The target is the 3-hydroxyacyl-ACP dehydratase FabZ from Eubacteriales.

Target sequence: MMEKEEIKKILPHREPLLLVDRVTELQLPDRIEAEVDIQKDWQIFQGHFPEQPILPGIYIMESMAQTADILLLLSEQNRGKLPLFFQVSQMRFYHPVYPGARLYLSAQLISDAGNGMYDCRVTAKTDAGRAAVGVITLAMKAKSE

Starting minibinder: GDSFEELLRLLFARFNVEGVEISIRMDPESIEVNVRFEDFDVDFDKKYEDFREILSFVFDEFFEAFVEFRKS

Structure prediction before any mutation:
């Protein structure tokens, strides 16, 4: 199990935008599973929404993307690169994610185009069921010199 | 008016969507979103911030419309 201190050595993301708490399974180069605990005291819930707080859809999508980023950045050719969103395909949202939920995340590498572009099938689930599934395309960009 | 149609109008009025394919479909069980560059040879650095803003608008606004739709 990889914890947040190890994740910080892989991902460039930092609080409050680091949205993966731990890696629970890793099968390089193809597959990763991770988790994030959605904290009730996150400031975003004060505004989204006061009557019924829910996690914004972009946070669900970002959590899945960071999970895929960990998988890709663990490959030698991608070490130290900056992961960028290139596209989102057939991304389906089913249910909101509430404060206090544990979000179970997965990413499966399904295409390596050979030009720094990768397709990953991603999922997000809670104990209440499937929150999101889809395909993201990530570009691994060398940091500027 | 349709709130979904209003959101589409706001999206296209607020953002430069040239060279970006956007498809949003709402079903009773889910909302499906597709956002992609039509030509990845385009100046990615200049368009990336616009692309992130489009994603944020889509997931914040259209997802919220879907959540309200399911309540009815």

Every structure and binding outcome here is a computed prediction, not a measurement.

## Variant 1: R36D and D45E

With R36D and D45E in place, the binder is predicted to underperform the parent sequence. In the parent, R36 on the binder's second strand rests against target Q87, and D45 on its second helix forms a salt bridge with target K141. The variant cannot be placed reliably, and neither mutation can be blamed separately. Both are dropped.

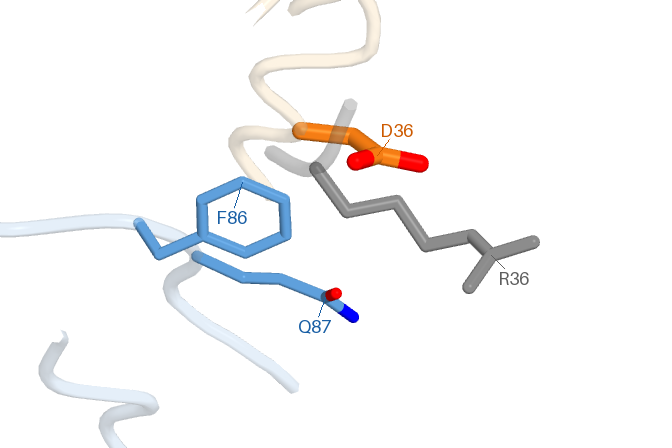
R36D near target F86 and Q87, with the old side chain gray, the new one orange and target residues blue. Dashes in these pictures mark polar contacts in a single prediction; a bond that most other predictions lack is treated as absent in the text.

## Variant 2: R36H

As a result of R36H, predicted affinity decreases, and the binding mode is again uncertain. Histidine is shorter than arginine and mostly uncharged, so arginine's reach or charge may matter beside target Q87. R36 stays.

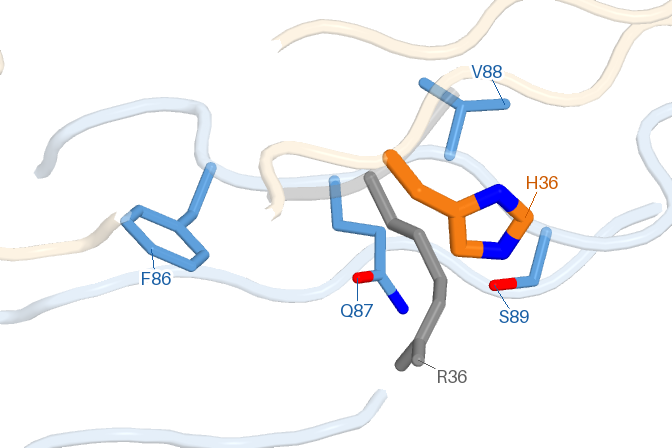
R36H with target F86, Q87, V88 and S89.

## Variant 3: N34A

N34A is likely a wash. On the second strand, N34 touches target S89 and hydrogen-bonds to the backbone of target Q90, whereas alanine only grazes target V88 and S89. The asparagine's contacts seem dispensable, but with nothing gained, the parent is kept.

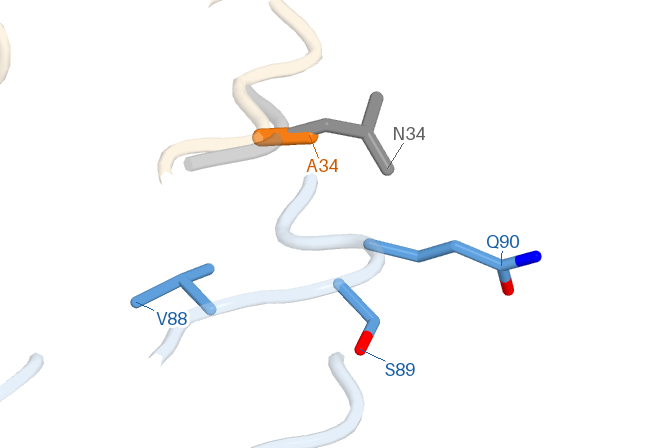
N34A with target V88, S89 and Q90.

## Variant 4: D45E and F51L

Together, D45E and F51L leave predicted affinity about as it is. The longer E45 loses the salt bridge to target K141, which binder F44 now touches. On the same helix, F51 lies against target F85 and F86, but leucine reaches only F85. Unless the effects cancel, neither the bridge nor the ring is essential. The parent is unchanged.

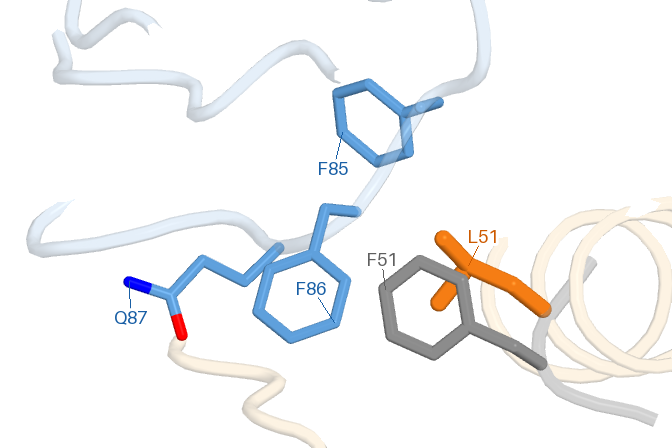
F51L with target F85, F86 and Q87.

## Variant 5: F51S

Swap in F51S and the model gives a stronger binder. Serine gives up target F85 but still touches F86 and hydrogen-bonds to its backbone, which the side chains of phenylalanine and leucine cannot do. Binder V35 also gains contact with target V88, binder F37 a backbone hydrogen bond to target Q87, and binder F40 contact with target M117. A small polar residue may let the binder settle closer. This becomes the parent sequence.

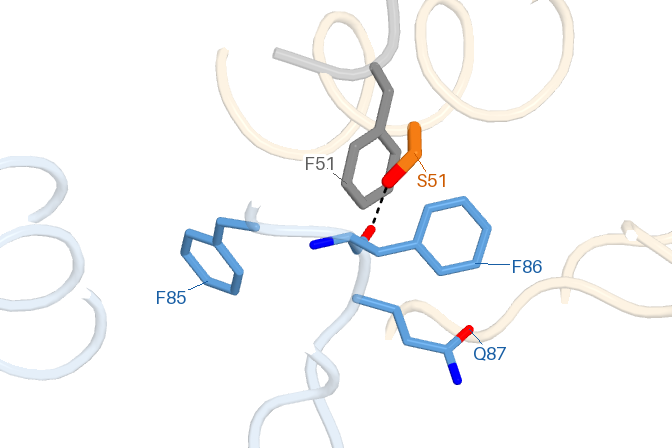
F51S with target F85, F86 and Q87.

## Variant 6: F66W

Predicted binding after F66W improves. Late in the second helix, F66 touches only target Y94, while tryptophan spans target F93, Y94 and H95. Its broader ring plausibly covers more of this aromatic stretch. W66 is carried forward with S51.

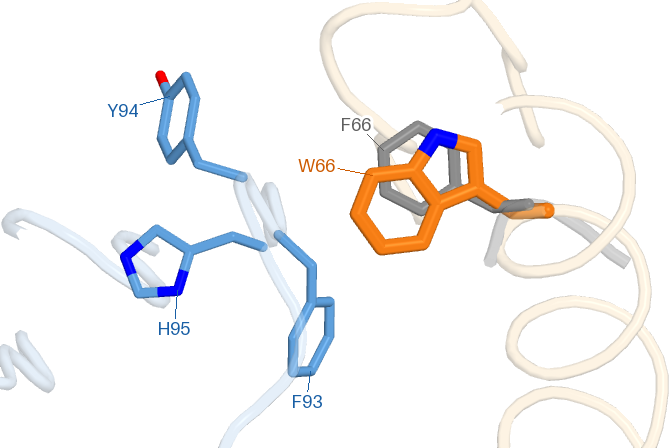
F66W with target F93, Y94 and H95.

## Variant 7: F59Y

With F59Y in place, the binder is predicted to fall far behind the parent sequence. F59, midway along the second helix, nestles among target G57, I58, M61, M91 and F93. Tyrosine loses M91, and a new contact between binder R36 and target S89 does not compensate. The likely cost is burying a hydroxyl in a greasy pocket. F59 stays.

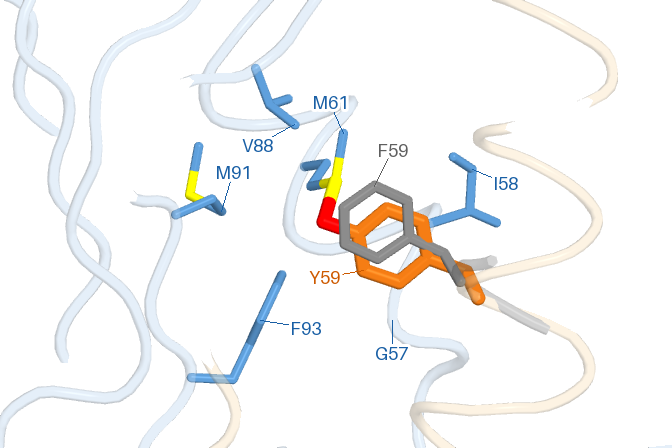
F59Y with target G57, I58, M61, V88, M91 and F93.

## Variant 8: E64A

As a result of E64A, modelled affinity roughly holds. E64 on the second helix hydrogen-bonds to target H48 and leans on target F49. Alanine keeps only the F49 contact, suggesting that glutamate's hydrogen bond adds little. The mutation is not adopted.

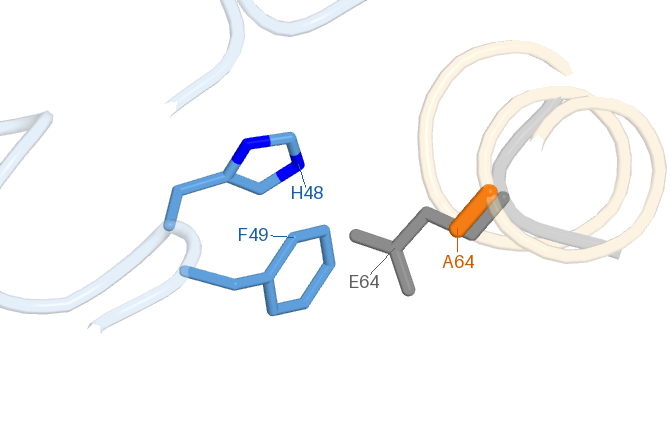
E64A with target H48 and F49.

## Variant 9: Y48N

Y48N is likely a major setback. In the parent's second helix, Y48 covers target L84 and F86. Asparagine keeps L84 and hydrogen-bonds to the backbone of target F85, but loses F86, while binder V33 loses its backbone bond to target Q90. The new polar contact appears a poor trade for a large ring, and Y48 stays.

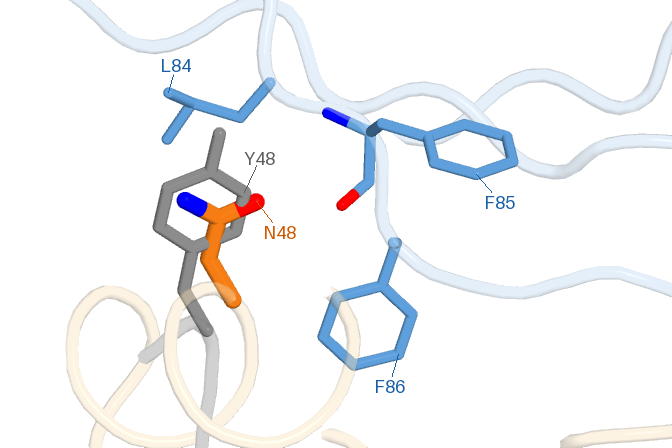
Y48N with target L84, F85 and F86.

## Variant 10: V33N and R36N

The strand mutations V33N and R36N sharply weaken predicted affinity, leaving no dependable binding mode. In the parent, V33 pairs with the backbone of target Q90 and M91, and R36 meets target Q87. Asparagine favors strands less than valine does, but replacing R36 has already hurt by itself, so the blame cannot be divided. Both are discarded.

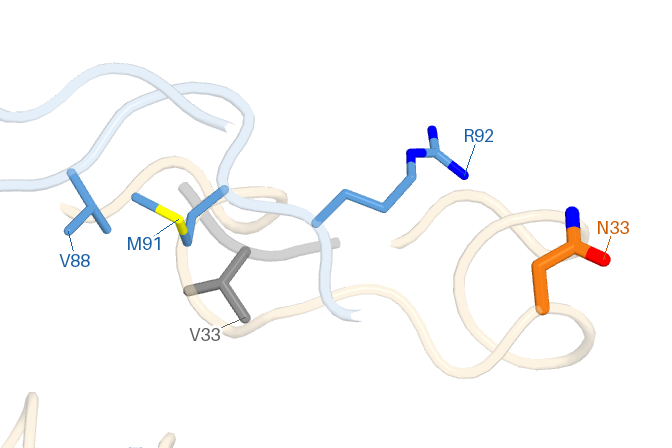
V33N, with the variant laid onto the earlier design's pose, beside target V88, M91 and R92.

## Variant 11: V67K

Swap in V67K and the model gives a much weaker binder, with no trustworthy placement. V67, near the end of the second helix, sits against target I54. A long, charged lysine probably suits that hydrophobic contact poorly. The parent keeps V67.

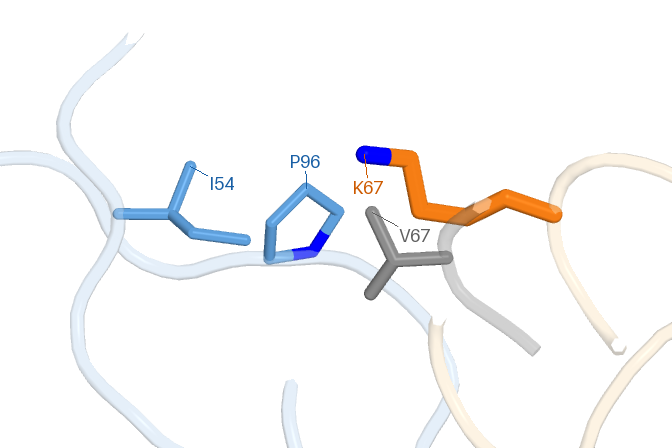
V67K with target I54 and P96.

## Variant 12: R36I and L55P

Predicted binding after R36I and L55P deteriorates badly, and the docking becomes uncertain. The parent's R36 touches target Q87, and its L55 touches target V88. Proline could kink the second helix, while isoleucine lacks arginine's reach and charge. Either could be responsible, and neither is kept.

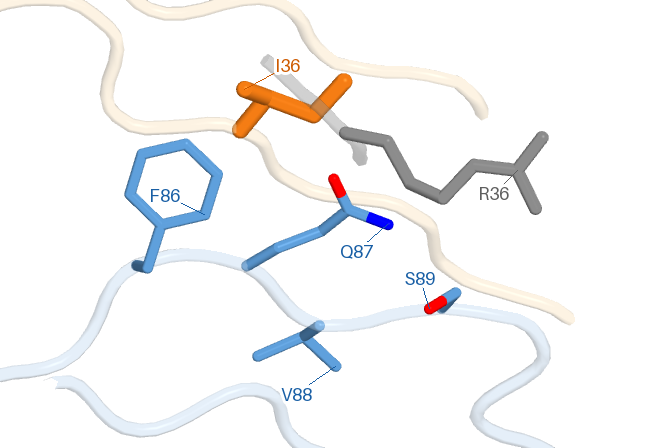
R36I with target F86, Q87, V88 and S89.

## Variant 13: V33I and E64D

With V33I and E64D in place, the binder is predicted to outbind the parent sequence. Isoleucine, β-branched like valine, keeps the backbone pairing with target M91, though not with Q90. The shorter D64 retains the hydrogen bond to target H48 and now rests against that residue as well as F49. Binder F63 also reaches target I60. The fit may be snugger, but neither mutation can take the credit alone. Both enter the parent sequence.

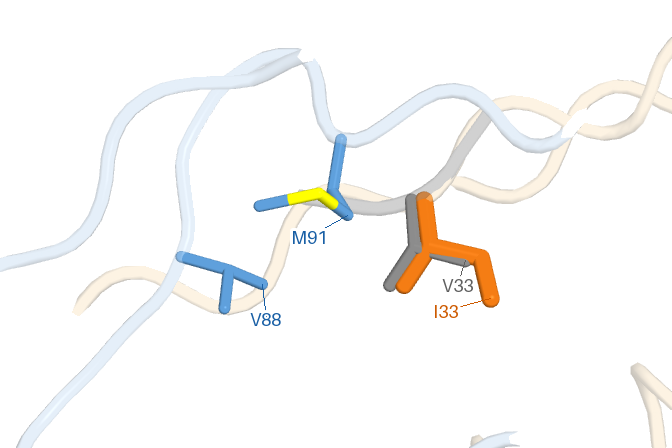
V33I with target V88 and M91.

## Variant 14: A13V

As a result of A13V, computed affinity drops steeply. Position 13 lies in the first helix, where neither residue makes lasting contact with the target. Elsewhere, binder Y48 shifts from target F86 to F85, and binder S30 loses a hydrogen bond to target R92. These changes do not clearly explain so large a loss, though valine may disturb the binder's own helix. A13 stays.

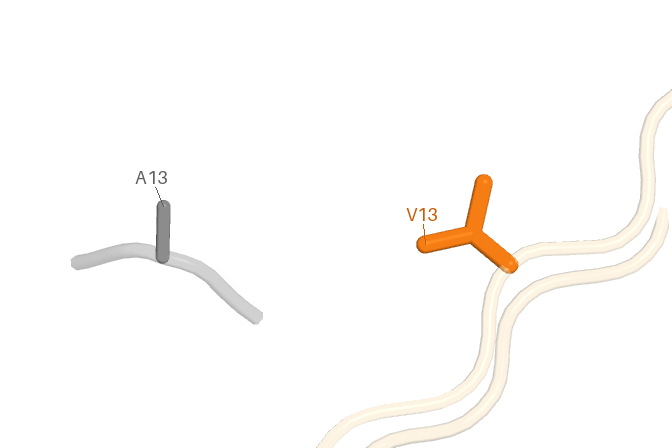
A13V, with the old binder laid onto the new pose and no target residue close enough to draw.

## Variant 15: V35D

V35D is likely a serious setback, and the complex cannot be modelled with confidence. On the second strand, V35 both pairs with the backbone of target V88 and nestles against that residue. Aspartate is a poor strand former and would probably put a charge in a nonpolar spot. It is rejected.

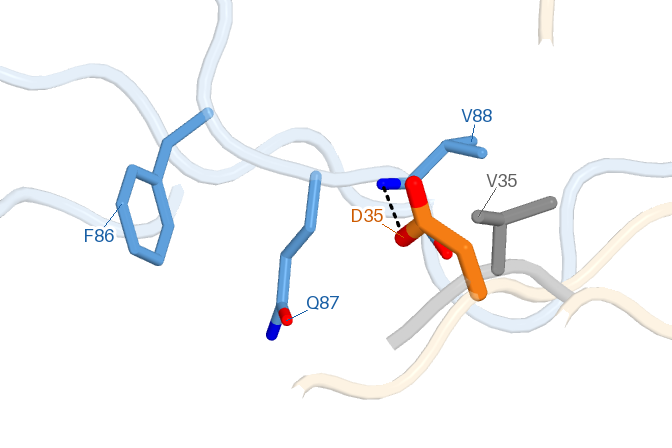
V35D with target F86, Q87 and V88.

## Variant 16: I31L and F37A

I31L and F37A, both on the second strand, leave predicted affinity essentially as it is. L31 preserves the backbone pairing and side-chain contact with target F93. A37 keeps the backbone bond to target Q87 but loses target F86. Binder K47 also leaves F86, and binder S30 loses its bond to target R92. Meanwhile, binder L55 gains F86 and binder R52 engages target F85, perhaps compensating. The parent is retained.

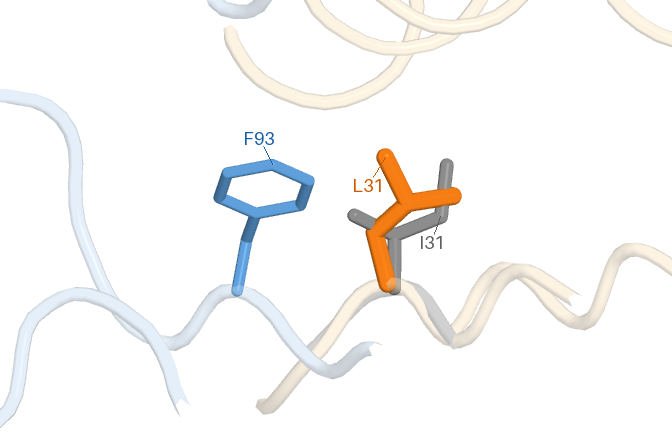
I31L with target F93.

## The resulting design

The best design is variant 13, which carries V33I, F51S, E64D and F66W and is predicted to bind far better than the starting sequence.

Final sequence: GDSFEELLRLLFARFNVEGVEISIRMDPESIEINVRFEDFDVDFDKKYEDSREILSFVFDEFFDAWVEFRKS

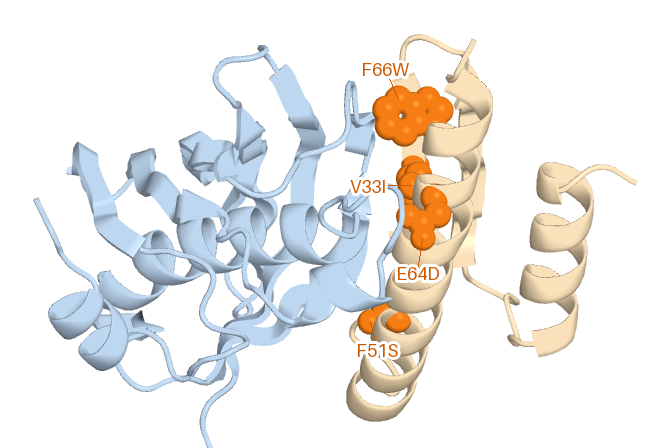
The final complex, with the target pale blue, the binder pale orange and the side chains that differ from the start as orange spheres.

## What FabZ wants from a binder

The predictions favor a binder strand that pairs with the target's backbone from Q87 to F93. Along it, they favor hydrophobic residues at binder positions 31, 33 and 35, and arginine at 36, since every variant replacing it fares worse.

On the binder's second helix, they favor phenylalanine at 59 in the pocket around target M61, M91 and F93, tyrosine at 48 over target L84 and F86, and valine at 67 against target I54. Serine suits position 51, beside the target F86 backbone, and tryptophan suits 66, along target F93 to H95. Aspartate at 64, facing target H48, is favored in combination with I33.

Binder positions 34, 37 and 45 look more forgiving, though the last two change only alongside other mutations. The predictions argue against polar or charged substitutions at binder positions 35, 48, 59 and 67, against valine at 13, and, less certainly, against asparagine at 33 and proline at 55.